# A helical minibinder against a nucleotidyl transferase domain

The target was a polymerase nucleotidyl transferase domain-containing protein from unclassified Elusimicrobiota, and the sequence used may represent just one domain of it.

Target sequence: MIDQEIVNRTIPILKSYGVARASIFGSFVRGEQTPKSDIDLLIQPPLGMTLFGLGGLCSDLEDALHRPVDLVQYDFIKPSLRKTIMNEKIDIL

The starting design was a 91-residue minibinder.

Starting sequence: MSELEEIIKFVEKLMKELKKIGKNDDKEAYEILEELIEMLEESGFDEEILKEAKEFLKEVKNNGVKLRYVEAYFKQLEKFFEQKKYELNFQ

Backbone model:
């Protein structure tokens, strides 16, 4: 069960950066999160997004969610983790 | 391979230097970004990343980009090079 507050804060920021596809995965999806857990987020960056754009997005998400955010691009999921992540993820955008 | 490993170690070193800014260290973020650019030019690795870094340097110098955004950029840069190392090792 995912915290709707996290989803509600995340979506507007993703949209402001032009991101149209995103999912949450990891401890927050599995219900294993602690107060200090990172939020693991899959995104599809829009065409032409730079590394400083990704950095800005990550920083803005961390500010809004008051915790570290780990941004992973769908195309960059490590092969050894792909099945697990794709099976557990919850699409939010 | 050893070139990508050296690049990653250099990026990690620069990330540590970024964390010292404002703690009695008079070094500024643009200086650390200049060190990155020098390394990228010497290595010849990935002209697109070098171009992005140069544009970001201009933004930092001209507009005073918040330190946390510079730190976030280096975090994404480290991930980029780690992905490149993984791809080469997988081949």
């Amino acid at each position: 069960m995912i915290d709707q507050e996290i989803v509600n804060r995340t979506i507007p920021i993703l949209k402001s950066y032009g991101v149209a596809r995103a999912s949450i995965f990891g401890s927050f999806v599995r219900g294993e999160q602690t107060p200090k857990s990172d939020i693991d987020l899959l995104i599809q960056p829009p065409l032409g997004m730079t590394l400083f754009g990704l950095g800005g997005l990550c920083s803005d998400l961390e500010d809004a969610l008051h915790r570290p955010v780990d941004l992973v691009q769908y195309d960059f999921i490590k092969p050894s983790l792909r099945k697990t992540i794709m099976n557990e993820k919850i699409d939010i955008l | 391979m050893s070139e990508l490993e050296e690049i990653i170690k250099f990026v990690e070193k620069l990330m540590k230097e970024l964390k010292k800014i404002g703690k009695n260290d008079d070094k500024e973020a643009y200086e650390i970004l200049e060190e990155l650019i020098e390394m990228l030019e010497e290595s010849g690795f990935d002209e697109e990343i070098l171009k992005e870094a140069k544009e970001f340097l201009k933004e930092v110098k001209n507009n005073g980009v918040k330190l946390r955004y510079v730190e976030a950029y280096f975090k994404q840069l480290e991930k980029f090079f780690e992905q490149k190392k993984y791809e080469l090792n997988f081949q």

The site on the target ran along a helix from Leu51 to Asp63, across a strand from Asp70 to Gln73, and on to Phe76 and Pro79. The binder faced it with its third and fourth helices. All structures and binding outcomes described here were computed, not measured. Each variant was made from, and compared with, the parent sequence, meaning the best design up to that point.

## The strand edge and its neighbors

The first edit was K79Q, in the binder's fourth helix, where Lys79 formed a salt bridge with target Asp70 and a hydrogen bond to the backbone of target Leu71. The predicted effect was positive, and the edit was kept. Gln79 gave up the salt bridge but retained the backbone bond, suggesting that a neutral amide suited the strand edge. Contacts also shifted elsewhere, so the gain may not have been purely local.

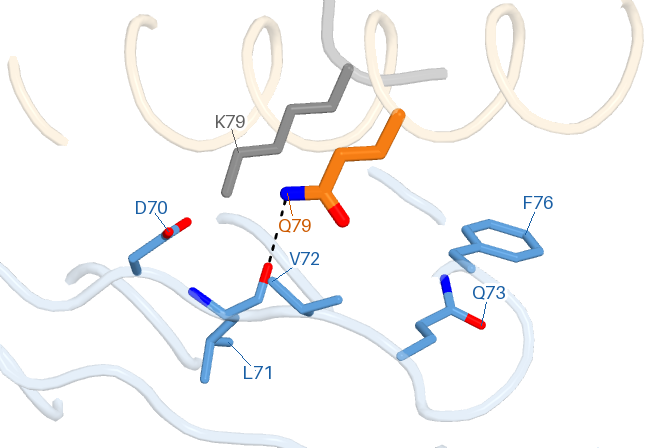
K79Q beside target Asp70, Leu71 and Phe76, with the old side chain in gray, the new one in orange and target residues in blue. Each close-up shows one of several predicted models, with close polar atoms joined by dashes; the discussion ignores those that don't recur across predictions.

Next door, F80Y added a hydroxyl to a ring that rested on target Leu51 and Phe76. This variant was predicted to bind much more tightly and became the parent sequence. Tyr80 had the same partners, while binder Lys75 picked up a salt bridge to target Asp70. The hydroxyl made no evident bond to the target, leaving the size of the gain unexplained.

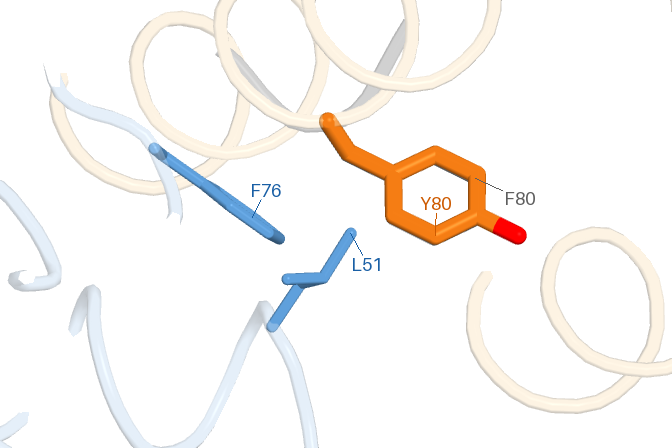
F80Y with target Leu51 and Phe76.

## Along the target helix

Y69L replaced a fourth-helix tyrosine that lay across target Phe52, Gly55, Gly56 and Ser59 and hydrogen-bonded to the Phe52 backbone. The calculation strongly disfavored it. Leu69 touched only Gly55. Glycines leave a flat stretch on a helix, which a broad ring probably covered better than a branched side chain could, and leucine had no hydroxyl to offer the backbone.

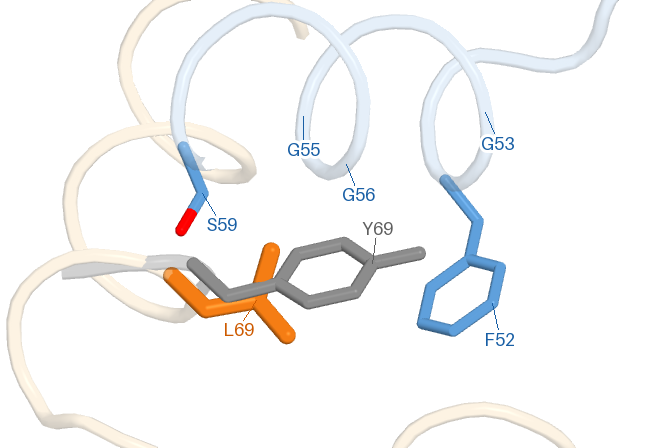
Y69L against target Phe52, Gly55, Gly56 and Ser59.

In the binder's third helix, E52D shortened a glutamate that contacted target Thr50 and Phe52 and bonded to the backbone of Leu51. Predicted binding was weaker. Asp52 bonded instead to Thr50 and the Phe52 backbone, and binder Gln76 lost touch with target Leu51. Glutamate's extra reach may have let the surrounding residues seat better.

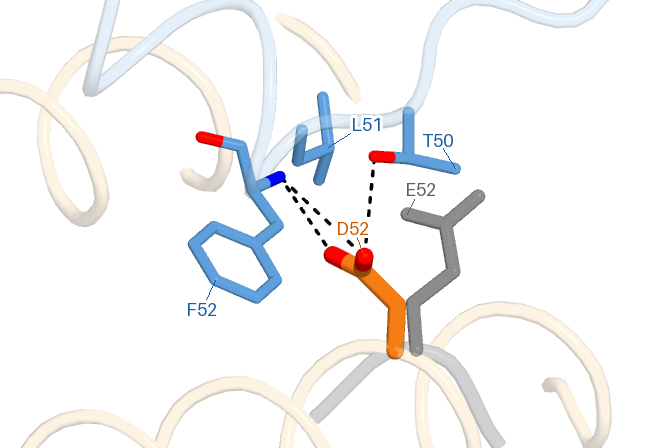
E52D near target Thr50, Leu51 and Phe52.

R68Y put a ring in place of the fourth-helix arginine that paired with target Glu62. The predicted effect was strongly negative. Tyr68 lay against target Ser59, Glu62 and Asp63 and bonded to Asp63, but binder Glu52 and Glu55 came away from target Phe52. Accommodating a rigid ring here may have disturbed the packing farther along the helix.

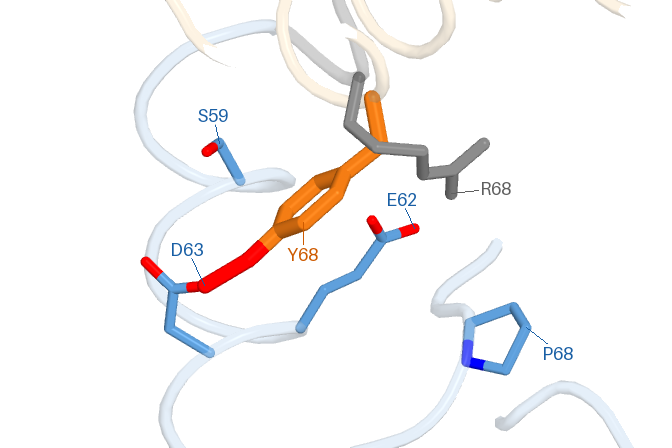
R68Y facing target Ser59, Glu62 and Asp63.

R68K exchanged that same arginine, the partner of target Glu62, for another positive residue. This variant was also predicted to bind far more weakly. Lys68 only grazed target Ser59, Glu62 and Asp63, and binder Gln76 left target Leu51. Charge alone was apparently insufficient, perhaps because lysine lacks arginine's broad, planar hydrogen-bonding group.

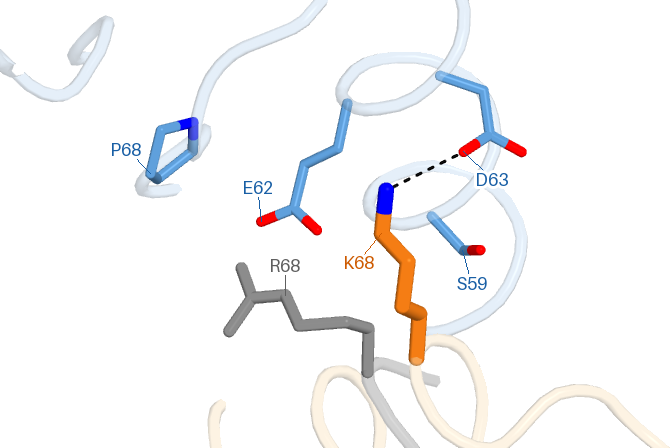
R68K facing target Ser59, Glu62 and Asp63.

The next variant combined K66L and Y69N. Lys66, in a binder loop, had bonded to target Ser59 and paired with Asp63, while Tyr69 covered the stretch from target Phe52 to Ser59. The pair was heavily disfavored by the calculation, and the binder could not be placed with confidence. Losing the ring was a plausible cause, given Y69L, but the two edits could not be separated.

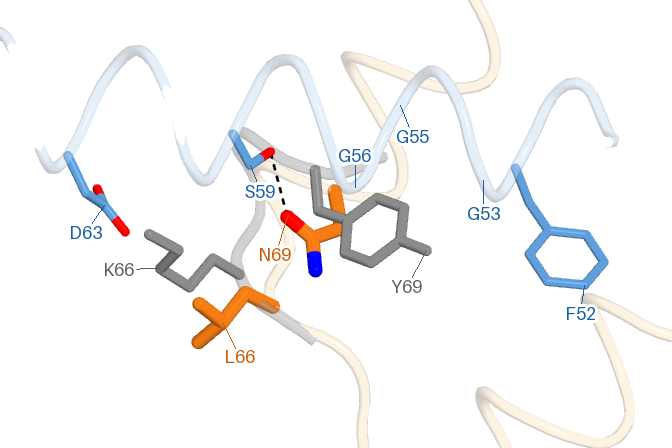
K66L and Y69N with target Phe52, Gly55, Gly56, Ser59 and Asp63.

E52L made binder position 52 hydrophobic, where glutamate had met target Thr50, Phe52 and the Leu51 backbone. Predicted binding fell sharply, and no reliable arrangement of the complex emerged. A leucine side chain cannot accept a hydrogen bond. Together with E52D, this suggested that the exposed backbone near the start of the target helix called for an acceptor of the right length.

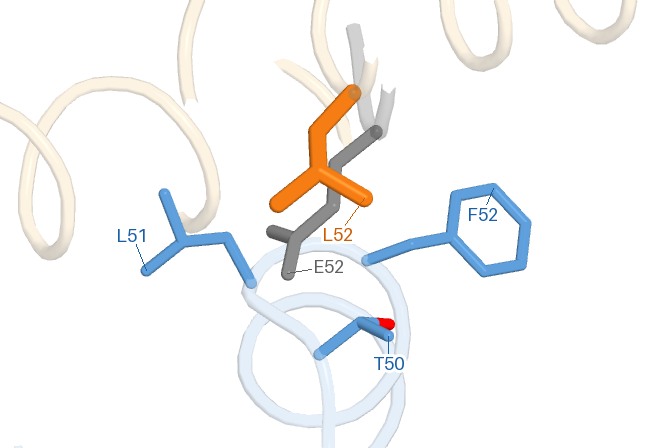
E52L near target Thr50, Leu51 and Phe52.

A72N enlarged a fourth-helix alanine that sat on target Gly55 and Cys58. The calculation favored this variant, which became the parent sequence. Asn72 preserved that packing and added hydrogen bonds to target Ser59 and Glu62. These likely outweighed the polar contacts lost by binder Lys66 and Lys75.

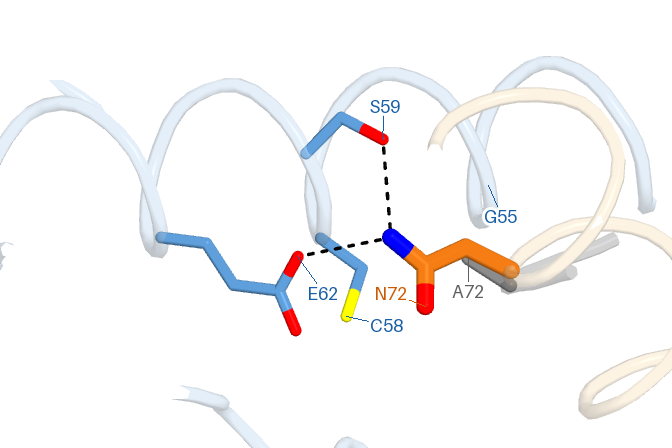
A72N among target Gly55, Cys58, Ser59 and Glu62.

## Around the target's hydrophobic side chains

L77K introduced a charge in the binder's fourth helix, at a leucine that only brushed target Leu51. The predicted effect was large and negative, and the complex had no dependable pose. So slight a contact did not explain this. Leu77 may have faced the binder's own core, where a lysine would be costly to bury.

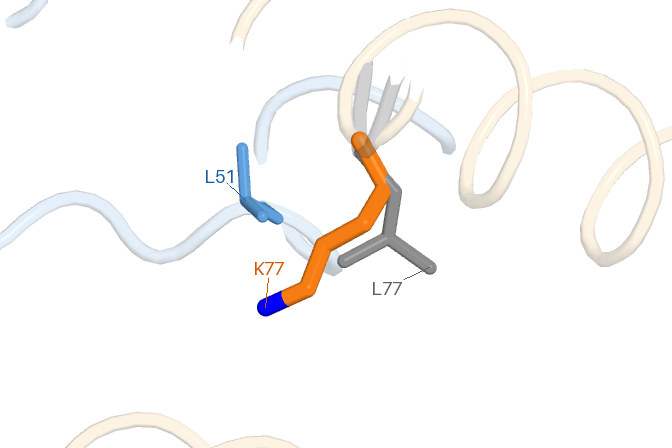
L77K near target Leu51.

Y80K swapped the binder ring lying on target Leu51 and Phe76 for a flexible, charged chain. The variant was predicted to bind much more weakly. Lys80 still reached both residues, but binder Ile49 and Gln76 lost target Leu51, and binder Glu52 lost its packing on target Phe52. The ring probably helped organize this whole hydrophobic cluster.

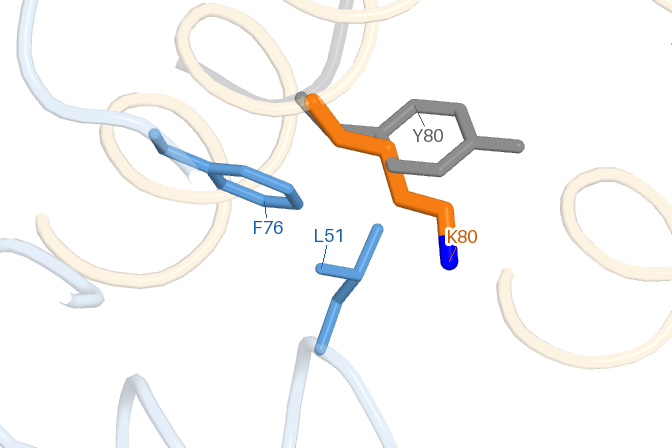
Y80K with target Leu51 and Phe76.

F56M changed a third-helix phenylalanine that leaned on target Phe52. It was disfavored by the calculation. Met56 maintained the contact and binder Glu59 joined in, but binder Glu52 and Glu55 withdrew from that ring, and Tyr80 from target Phe76. A rigid aromatic partner seemed to hold the region better than a flexible one.

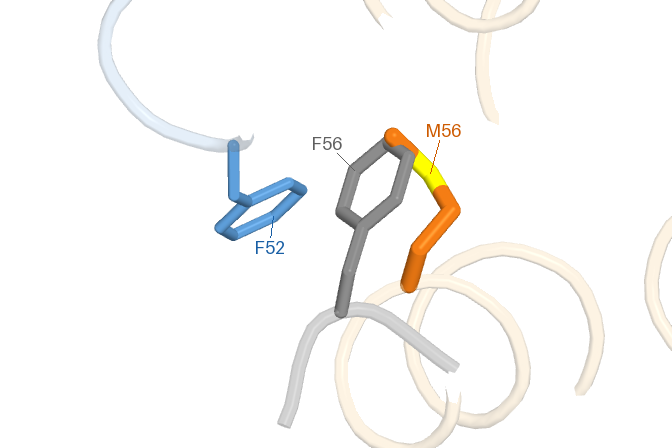
F56M beside target Phe52.

L77V and Q83H came together in the fourth helix, where Leu77 skimmed target Leu51 and Gln83 rested on target Phe76. The combination was predicted to bind more tightly, and both edits were carried forward. Val77 remained marginal to the interface, while His83 stayed on Phe76 and added a hydrogen bond to the backbone of target Asp75. That bond was a possible explanation, although neither edit was tried alone.

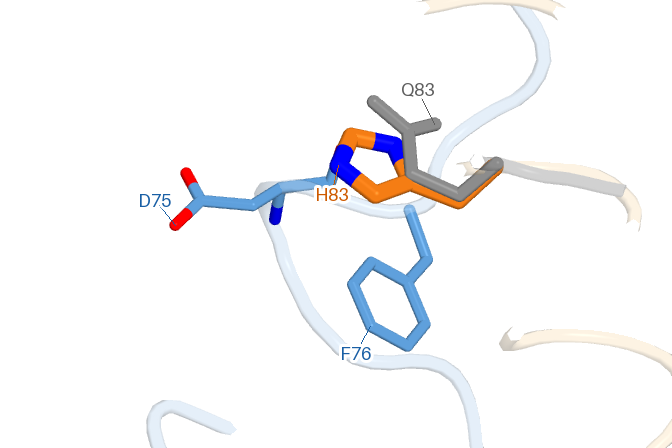
Q83H with target Asp75 and Phe76.

## The rim, the target helix and the scaffold

Y86W enlarged a ring near the binder's C-terminus that lay on target Lys78 and Pro79. The predicted effect was essentially neutral, so the parent sequence stayed. Trp86 contacted Pro79 but no longer Lys78. Either ring apparently served to cover the proline.

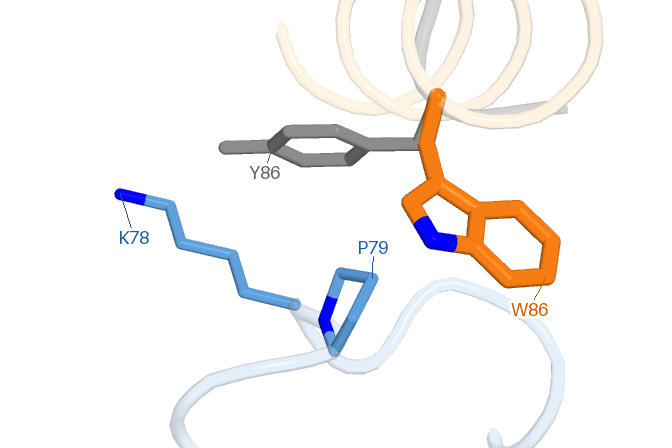
Y86W over target Lys78 and Pro79.

I49V trimmed a third-helix isoleucine in contact with target Leu51. The calculation showed no real preference, and Ile49 was retained. Valine still reached Leu51, so the missing carbon probably contributed little.

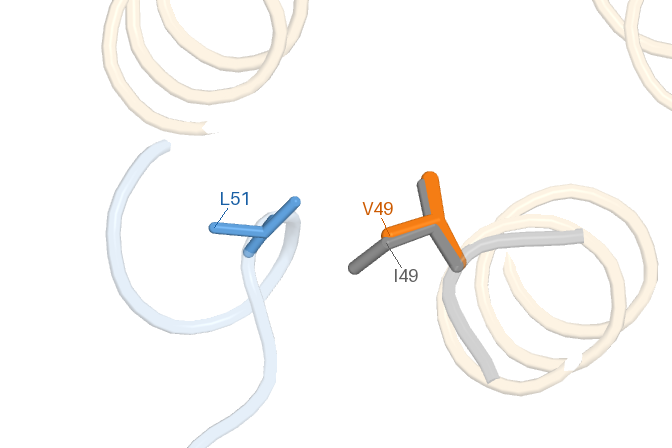
I49V beside target Leu51.

R68Q removed the charge from the binder arginine paired with target Glu62. Predicted binding was about the same, and the edit was not adopted. Gln68 lay on target Ser59 and hydrogen-bonded to Glu62 and Asp63. Unlike lysine and tyrosine, glutamine may have engaged the acids without disturbing other contacts. The parent sequence had changed since those variants, however, and now included the nearby Asn72.

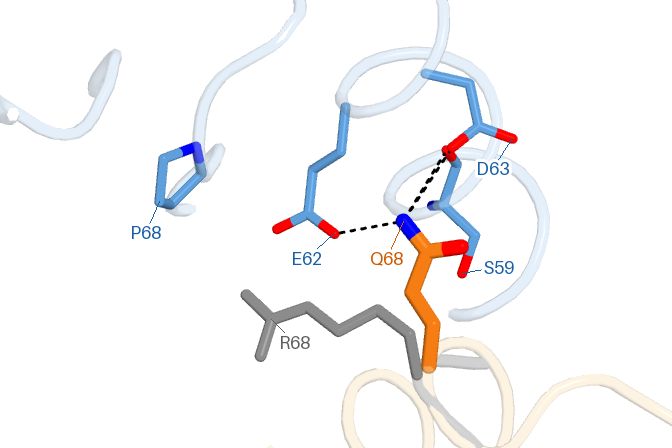
R68Q facing target Ser59, Glu62 and Asp63.

N72V replaced the binder asparagine that sat on target Gly55 and Cys58 and bonded to Ser59 and Glu62. The predicted effect was negative. Val72 kept the packing but lost those hydrogen bonds, and a restored bond from binder Lys66 to target Ser59 did not compensate. As with alanine, a nonpolar side chain seemed to leave the polar neighbors underused.

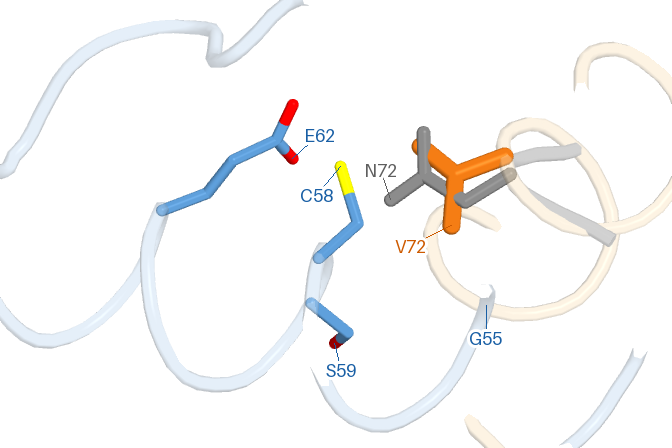
N72V among target Gly55, Cys58, Ser59 and Glu62.

I37V shortened a residue in the binder's second helix that had no consistent contact with the target. It was neither favored nor disfavored by the calculation and was left out. Val37 also stayed clear of the interface, and the fold presumably tolerated the smaller side chain.

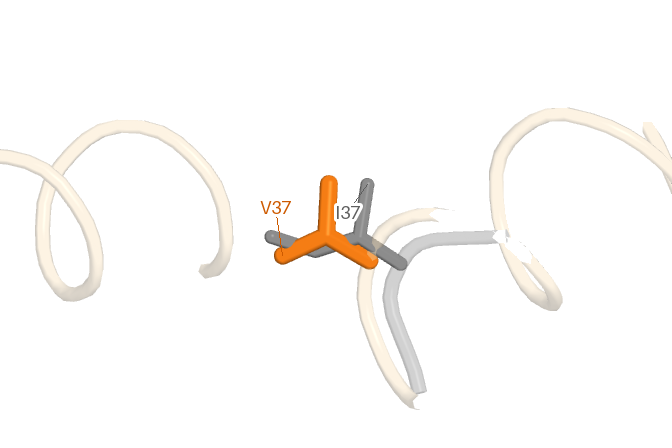
I37V, with no target residue close enough to be drawn.

## What this target wants from a binder

The best design carried A72N, L77V, K79Q, F80Y and Q83H. It was predicted to bind much more tightly than the starting design, with a confidently modelled interface.

Final sequence: MSELEEIIKFVEKLMKELKKIGKNDDKEAYEILEELIEMLEESGFDEEILKEAKEFLKEVKNNGVKLRYVENYFKQVEQYFEHKKYELNFQ

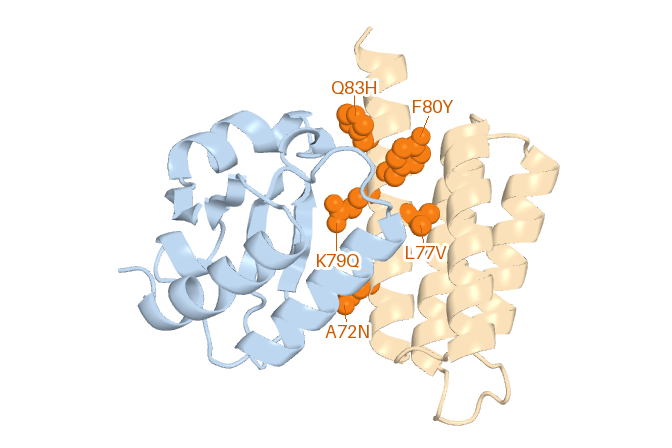
The final complex, with the target in pale blue, the binder in pale orange and side chains that differ from the start as orange spheres.

The predictions favored aromatic rings over the target's hydrophobic surface: binder Tyr69 across Gly55 and Gly56, Tyr80 on Leu51 and Phe76, and Phe56 on Phe52. Binder Tyr73 and Gln76 also covered target Leu51, but were never edited.

Around that center, they favored polar side chains of suitable reach. Binder Glu52 met the target's Leu51 backbone, Gln79 its Leu71 backbone, and Asn72 its Ser59 and Glu62. His83 bonded to the backbone of target Asp75, though it shared its predicted gain with Val77. Binder position 68 accepted arginine or glutamine opposite the acidic patch, while positions 37, 49 and 86 tolerated conservative edits.

The calculation disfavored giving up the rings at binder positions 56, 69 and 80, shortening Glu52 or making it hydrophobic, and placing lysine at 77, valine at 72, or lysine or tyrosine at 68. Salt bridges were not a reliable guide on this surface, where a well-placed neutral amide could match or improve on a charged side chain in predicted binding.